User: How does this antibody Fv sit on its target, a DUF951 domain-containing protein from Bacillota?

Target: MLVRYEVGDIVKMKKSHPCGSDRWEITRTGIDFGLKCIGCGRYVLVPRPKFEKAVKEIVEHKAT

Starting design: VH: QVQLVQSGAEVKKPGASVKVSCKASGYTFTDFLMNWVRQAPRQGLEWMGMIIPAFGTTRYAQKFKDRVTMTRDTSTSTVYMELSSLRSEDTAVYYCARILYGDEDDDDEDYWGQGTLVTVSS VL: DIVMTQTPLSLSVTPGQPASISCRSSESLLGLFHKQLLYWYLHKPGQPPQLLIYLASTRDSGVPDRFSGSGSGTDFTLKISRVEAEDVGVYYCMQIAKAPSTFGGGTKVEIK

In silico complex, binder last:
């Protein structure tokens, strides 16, 4: 039951960004995750453990 | 070099409207939220609302929801706050602000406009 | 809305003495990525509000190290280790954890 995160996936976070959106696009995976807020376009780089604690669910997978 | 420059002081009668502008420069206008905050003489700071310039999306404090409209013009990098049905308690200094969110991926800082005094008197 | 309660309402401080300001929120301010979304501002007459501390404990660029912030969840403190004349003004805590953002009622700091 491993959760796989891929570039292009849209995730819902447990808490909202200050812009009010809780949806993020994954732009980079690995030891650190690159994330772009869907609501405001802000980009952040977050260590994988912090990202995994923050995610509620994957709401959209990018097709390959 | 980030600057937020607001329009000048206004004197209004009760029942009128005011529209305050805030011109941003020195950064990519559509990358950051813009907040509006006011300070009345006897009251503390009040958050009025925000606009997301990339999309024009707004969120308003409940107190102002029926009387405030925030807009932007991406071609001039300017946000506007319009407050209608003015009352004497709306006499305040109004600020636009790009509030630091503490994201570690940039050199983000807190930037405030110089303030716009709006005086509501008969 | 998240209610922010500051104490005390005012402080009169001898220059060089410490000051401490409390801010309590009606809800946890723990936000996305484990950030405490609590900010401290100083507002001086005739000037825009000045950010002092963000994320509960991080000083903004150029803010003297006599200012420090601490706390988590619902209880936060701003400390000034030695109050100086330039520190006079009204101090506000602000949360950005949940819209609408809200300020505390303010703490006026004066020199006696």
């Amino acid at each position: 039951m491993l959760v796989r995160y891929e570039v292009g996936d849209i995730v819902k976070m447990k808490k909202s960004h200050p812009c009010g959106s809780d949806r993020w696009e994954i732009t980079r995976t690995g030891i650190d995750f690159g994330l772009k807020c869907i609501g405001c376009g802000r980009y952040v780089l977050v260590p994988r453990p912090k990202f995994e604690k923050a995610v509620k669910e994957i709401v959209e997978h990018k097709a390959t | 070099q980030v600057q937020l420059v607001q329009s000048g002081a206004e004197v209004k009668k009760p029942g009128a409207s005011v529209k305050v502008s805030c011109k941003a420069s020195g950064y990519t206008f559509t990358d950051f939220l813009m907040n509006w905050v006011r300070q009345a003489p006897r009251q503390g700071l009040e958050w009025m609302g925000m606009i997301i310039p990339a999309f024009g999306t707004t969120r308003y404090a409940q107190k102002f929801k029926d009387r405030v409209t925030m807009t932007r013009d991406t071609s001039t990098s300017t946000v506007y706050m319009e407050l209608s049905s003015l009352r004497s308690e709306d006499t305040a200094v109004y600020y636009c602000a790009r509030i630091l969110y503490g994201d570690e991926d940039d050199d983000d800082e807190d930037y405030w406009g110089q303030g716009t005094l709006v005086t509501v008197s008969s | 809305d998240i209610v922010m309660t500051q104490t005390p309402l005012s402080l009169s401080v001898t220059p060089g003495q410490p000051a401490s300001i409390s801010c309590r929120s009606s809800e946890s301010l723990l936000g996305l990525f484990h950030k405490q979304l609590l900010y401290w501002y100083l507002h001086k007459p005739g000037q825009p509000p000045q950010l002092l501390i963000y994320l509960a404990s991080t000083r903004d660029s150029g803010v003297p190290d006599r200012f420090s912030g601490s706390g988590s969840g619902t209880d936060f403190t701003l400390k000034i280790s030695r109050v100086e004349a330039e520190d006079v003004g009204v101090y506000y805590c602000m949360q950005i954890a949940k819209a609408p953002s809200t300020f505390g009622g303010g703490t006026k700091v004066e020199i006696k």

Model: Numbering each chain sequentially, the heavy chain covers target Pro18, Cys19 and Cys40 and sets aspartates against target Arg42. Light-chain Phe33 lies on a hydrophobic patch including target Met13, Leu35 and Val46. All structures and binding effects here are computed, not measured.

User: Heavy-chain Phe32Leu replaces a ring resting on target Arg42. Is the predicted binding stronger or weaker?

Model: Neither; it seems equivalent, so the parent sequence, the best so far, stays. Leucine only grazes Arg42, suggesting the ring adds little.

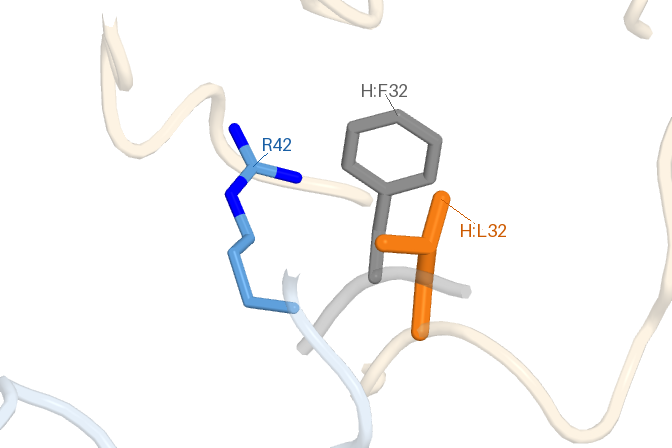
Heavy-chain Phe32Leu beside target Arg42, with the old side chain gray, the new orange and the target blue. Here and below, any dashes link polar atoms that lie close in one sampled model; the text goes by what most predictions agree on, which may be fewer bonds.

User: Light-chain Ala99 has no stable target contact. Should Ala99Ile be avoided?

Model: No, it boosts predicted binding and joins the parent sequence. Isoleucine just reaches target Pro18, Cys19 and Gly20, perhaps covering that loop better.

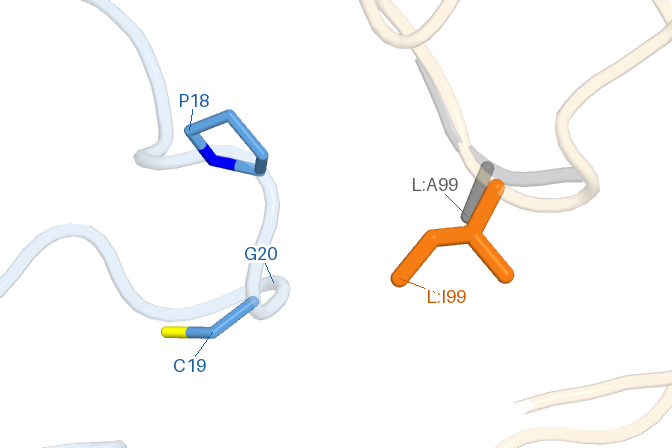
Light-chain Ala99Ile beside target Pro18, Cys19 and Gly20.

User: Heavy-chain Asp103 hydrogen-bonds to target His17, salt-bridges Arg42 and lies against Val44. Is Asp103Glu expected to be stickier?

Model: No, it is predicted to be less sticky. Glutamate loses the polar contacts and only brushes Val44. The charge is unchanged, so its extra length probably fits poorly.

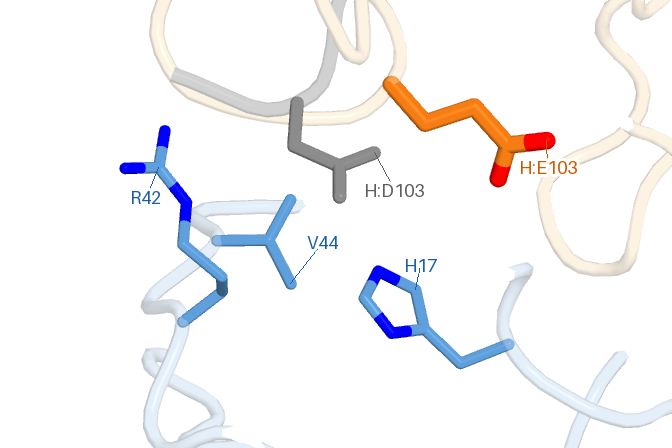
Heavy-chain Asp103Glu with target His17, Arg42 and Val44.

User: Heavy-chain Asp31 skims target Arg42, while heavy-chain Phe32 and Leu33 rest on target Arg42 and Cys19, respectively. Is Asp31Glu/Phe32Leu/Leu33Tyr a weaker or stronger predicted partner?

Model: Far weaker, the prediction says, with no reliable placement on the target. Phe32Leu alone is neutral, so tyrosine crowding Cys19 is plausible, but this step cannot assign blame.

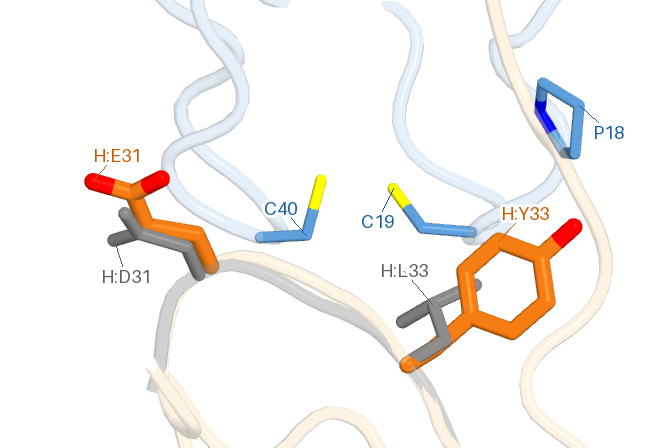
Heavy-chain Leu33Tyr and Asp31Glu laid onto the parent's pose, with target Pro18, Cys19 and Cys40.

User: Heavy-chain Asp106 now lacks a stable contact, light-chain Leu32 meets target Met13 and Trp24, and light-chain Ile96 meets target Pro18. Would heavy-chain Asp106Thr with light-chain Leu32Tyr/Ile96Leu be a stronger or weaker modelled candidate?

Model: Stronger, as modelled, and all three carry forward. Thr106 hydrogen-bonds to target Arg42, Tyr32 lies along target Lys15, His17 and Pro18, and Leu96 grazes Pro18. Light-chain Phe33 also gains target Trp24. The new contacts may help, but no mutation earns individual credit.

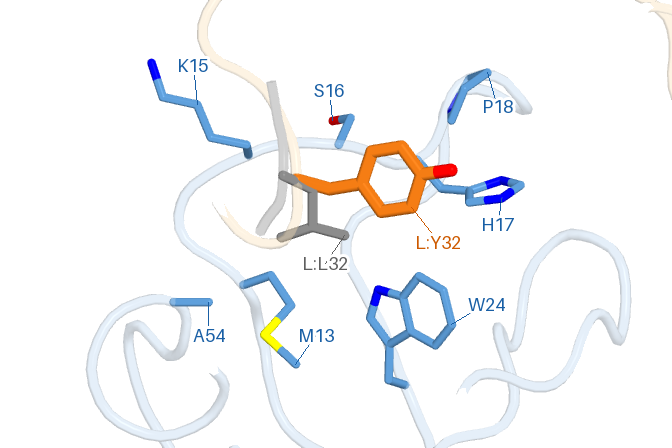
Light-chain Leu32Tyr with target Met13, Lys15, His17, Pro18 and Trp24.

User: Heavy-chain Asp103 still holds target His17, Arg42 and Val44. Should Asp103Glu be avoided in this parent sequence?

Model: Yes, predicted binding drops sharply. Glutamate keeps no stable contact, and heavy-chain Phe32, Leu33 and Ile52 lose packing, suggesting that the misfit disturbs the wider interface.

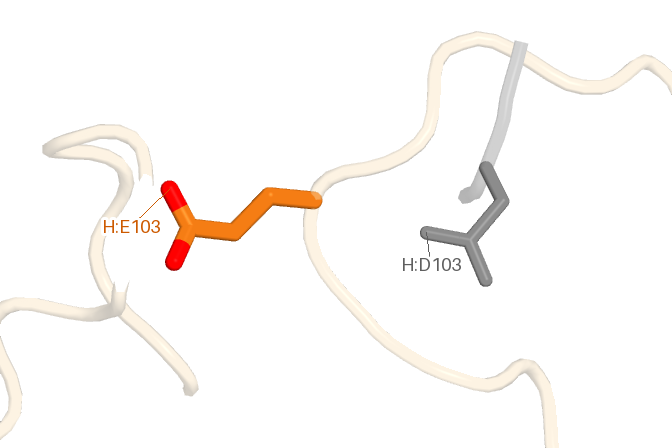
Heavy-chain Asp103Glu, with the old binder laid onto the new pose and no target residue near enough to draw.

User: Heavy-chain Arg59 lightly touches target Cys19 and Gly20. Is Arg59Leu expected to make the binder stickier?

Model: No, less sticky is the prediction. Leucine touches the same residues, though heavy-chain Ile52 loses target Cys19 and light-chain Phe33 loses target Lys50. Arginine hydrogen-bonds to the Cys19 backbone in the starting design, and losing that option may matter.

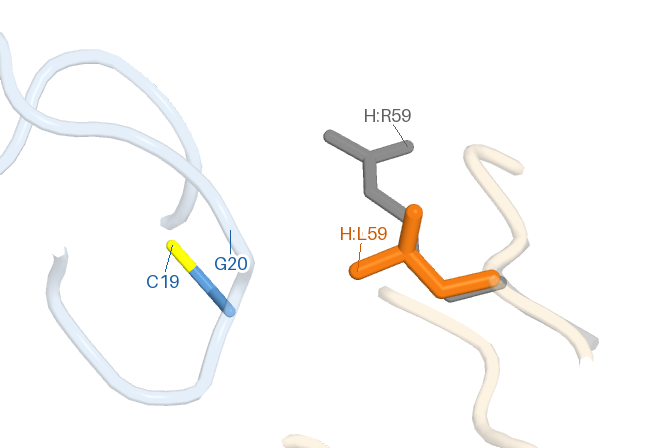
Heavy-chain Arg59Leu beside target Cys19 and Gly20.

User: Heavy-chain Met50Ala/Phe55Gln/Tyr101Gln changes residues covering, respectively, target Cys19, the Gly39 and Cys40 pair, and Pro18. Is it a weaker or stronger predicted partner?

Model: Weaker, it appears from the model. Ala50 loses contact, Gln55 hydrogen-bonds to the Gly39 backbone, and Gln101 keeps Pro18 while bonding to target His17. Heavy-chain Asp108 loses its salt bridge to target Arg42. The new hydrogen bonds apparently cannot repay the combined losses.

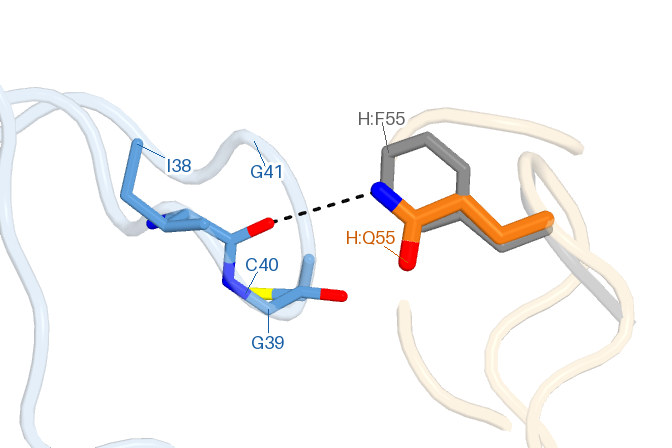
Heavy-chain Phe55Gln with target Ile38, Gly39, Cys40 and Gly41.

User: Heavy-chain Ala54 has no regular contact, heavy-chain Arg59 brushes target Cys19 and Gly20, and light-chain Leu96 brushes target Pro18. Would heavy-chain Ala54Tyr/Arg59Leu with light-chain Leu96Phe be predicted stronger or weaker?

Model: Much weaker in prediction, with no trustworthy pose to explain why. Arg59Leu is unfavorable alone, and the added rings might crowd the interface.

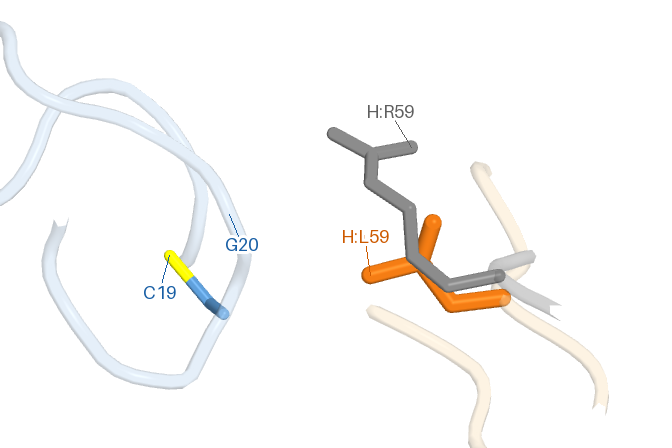
Heavy-chain Arg59Leu near target Cys19 and Gly20.

User: Heavy-chain Asp103Leu replaces the acid contacting target His17, Arg42 and Val44. Should it be avoided?

Model: Yes, computed binding drops. Leucine merely skims Val44. It is roughly aspartate's shape but cannot form a hydrogen bond or salt bridge, which probably explains the loss.

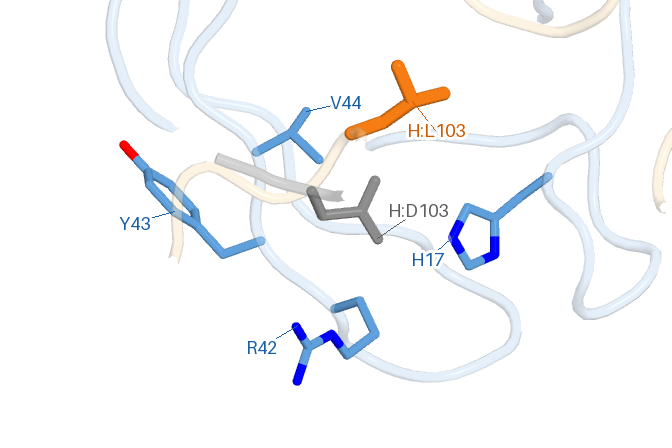
Heavy-chain Asp103Leu with target His17, Arg42 and Val44.

User: Is heavy-chain Asp103Gln, putting an amide at those same contacts, expected to be stickier?

Model: No, it is modelled as less sticky. Glutamine only grazes target Val44. Heavy-chain Glu104 picks up target His17 and Arg42, but apparently cannot replace a short acid at 103.

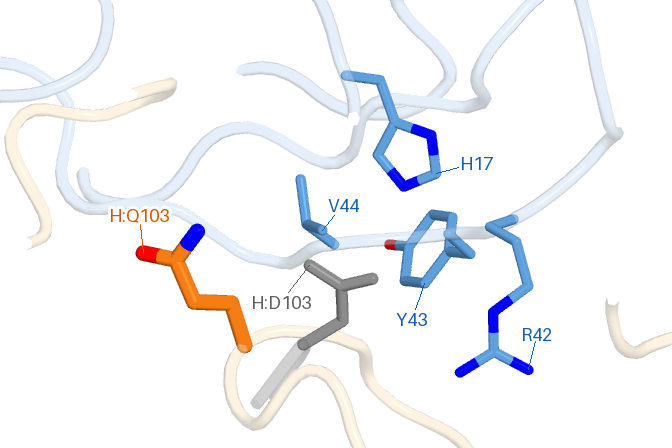
Heavy-chain Asp103Gln with target His17, Arg42 and Val44.

User: Light-chain His34 leans on target Lys53 and Ala54. Is His34Met a weaker or stronger predicted partner?

Model: Apparently neither, so the parent sequence stays. Methionine makes no lasting contact, suggesting that histidine's packing contributes little.

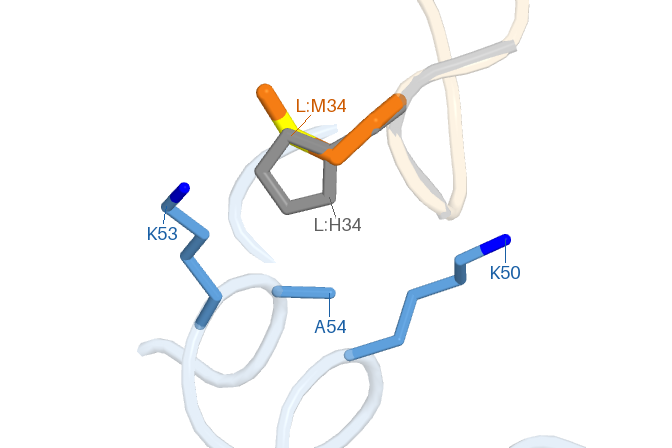
Light-chain His34Met beside target Lys50, Lys53 and Ala54.

User: Would light-chain His34Asp, at that same contact with target Lys53 and Ala54, be a stronger or weaker modelled candidate?

Model: Stronger, by prediction, and it becomes the parent sequence. Aspartate forms a salt bridge with Lys53, and light-chain Leu30 regains a backbone hydrogen bond to target Lys15. Since methionine brings no gain, this helix probably rewards complementary charge.

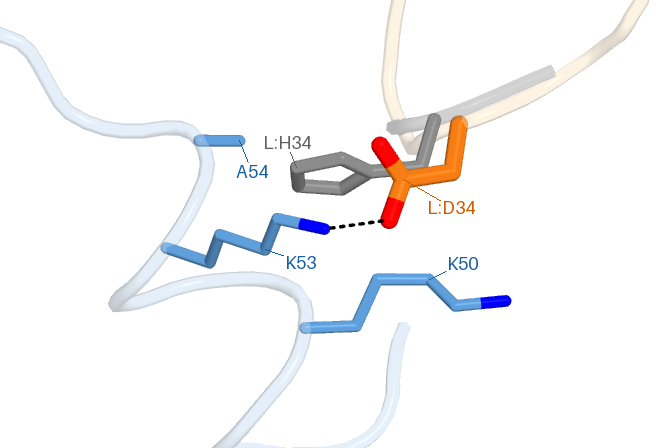
Light-chain His34Asp beside target Lys50, Lys53 and Ala54.

User: Light-chain Leu96 now sits against target Pro18. Should the reversion Leu96Ile be avoided?

Model: Not necessarily; it is predicted to be neutral, and leucine stays. Isoleucine covers Pro18 too, so either isomer seems to fit.

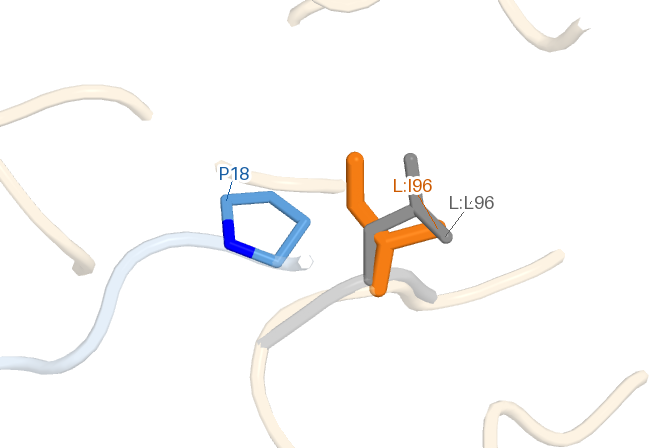
Light-chain Leu96Ile beside target Pro18.

User: Heavy-chain Asp31 and light-chain Leu30 make backbone hydrogen bonds to target Arg42 and Lys15, respectively, and light-chain Ile99 skims target Pro18 through Gly20. Is heavy-chain Asp31Glu with light-chain Leu30Asp/Ile99Leu expected to be stickier?

Model: No, predicted binding is about unchanged, and none carries forward. Those contacts all persist, probably because backbone bonds depend little on the side chain and leucine resembles isoleucine.

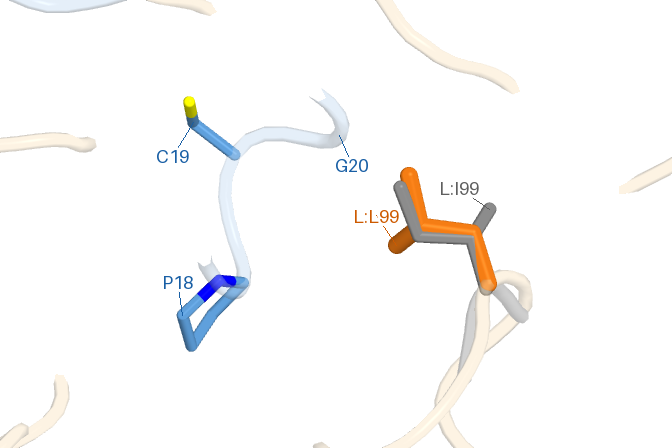
Light-chain Ile99Leu beside target Pro18, Cys19 and Gly20.

User: Consider heavy-chain Asp103Ser with light-chain Leu30Lys/Phe33Gln. Asp103 holds target His17, Arg42 and Val44, Leu30 bonds to target Lys15, and Phe33 nestles among target Met13, Trp24, Leu35, Val44, Val46, Lys50 and Ala54. Is this a weaker or stronger predicted partner?

Model: Far weaker, as computed, and no dependable pose emerges. Removing both the acid and the hydrophobic ring probably costs too much, though this step cannot separate the mutations.

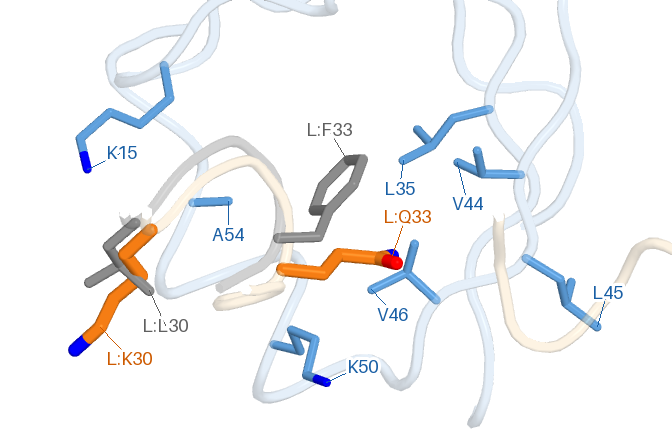
Light-chain Phe33Gln and Leu30Lys laid onto the parent's pose, with target Lys15, Leu35, Val44 and Val46.

User: Light-chain Tyr32 rests on target His17 and Pro18. Would Tyr32Leu be predicted stronger or weaker?

Model: Neither; it seems equivalent, and tyrosine stays. Leucine returns to target Met13 and Trp24, apparently an even trade.

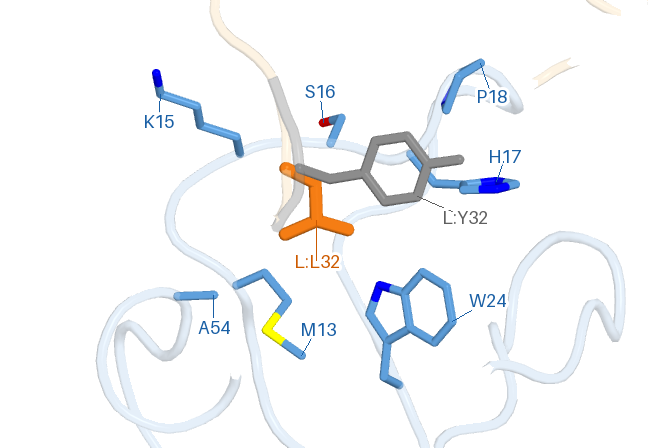
Light-chain Tyr32Leu with target Met13, His17, Pro18 and Trp24.

User: Heavy-chain Asp103 still engages target His17, Arg42 and Val44. Should Asp103Leu be avoided with light-chain Asp34 present?

Model: Yes, predicted binding drops again. Leucine only brushes Val44, so the light-chain salt bridge does not seem to make this acid dispensable.

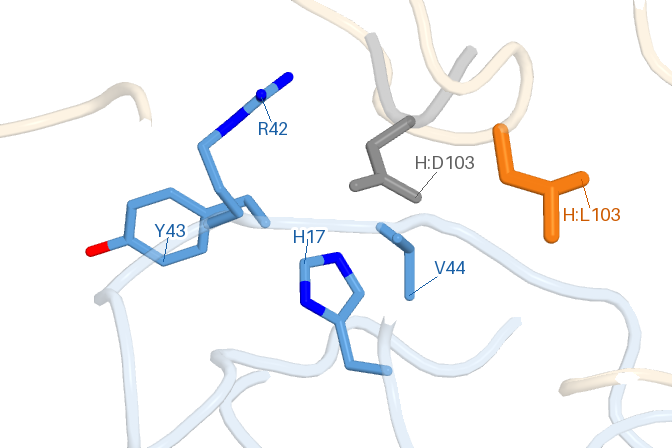
Heavy-chain Asp103Leu near target His17, Arg42 and Val44.

User: Which design is best overall?

Model: The one carrying heavy-chain Asp106Thr and light-chain Leu32Tyr/His34Asp/Ile96Leu/Ala99Ile. It is predicted to bind far better than the start, with a confidently modelled interface.

Final design: VH: QVQLVQSGAEVKKPGASVKVSCKASGYTFTDFLMNWVRQAPRQGLEWMGMIIPAFGTTRYAQKFKDRVTMTRDTSTSTVYMELSSLRSEDTAVYYCARILYGDEDTDDEDYWGQGTLVTVSS VL: DIVMTQTPLSLSVTPGQPASISCRSSESLLGYFDKQLLYWYLHKPGQPPQLLIYLASTRDSGVPDRFSGSGSGTDFTLKISRVEAEDVGVYYCMQLAKIPSTFGGGTKVEIK

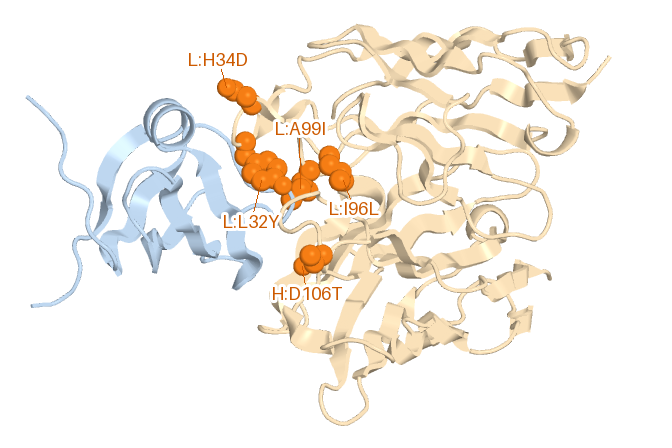
The whole final complex, target pale blue and binder pale orange, with side chains differing from the start as orange spheres.

User: What does this target want from a binder?

Model: The predictions favor aspartate at heavy-chain 103, facing target His17 and Arg42, and at light-chain 34, facing target Lys53. They also favor a larger aliphatic residue than alanine at light-chain 99.

In the model, light-chain Phe33 fills the hydrophobic patch, heavy-chain Leu33, Met50, Ile52, Phe55 and Tyr101 cover target Pro18, Cys19 and Cys40, and heavy-chain Asp108 pairs with target Arg42, though none is tested alone. Heavy-chain 32 and light-chain 32 and 96 tolerate the hydrophobic swaps tried singly.

The predictions argue against lengthening or neutralizing heavy-chain Asp103, and against leucine in place of heavy-chain Arg59, which bonds to the target Cys19 backbone. Less certainly, because the mutations come in groups, they disfavor making the hydrophobic contacts small or polar, or adding bulky rings around target Pro18 and Cys19.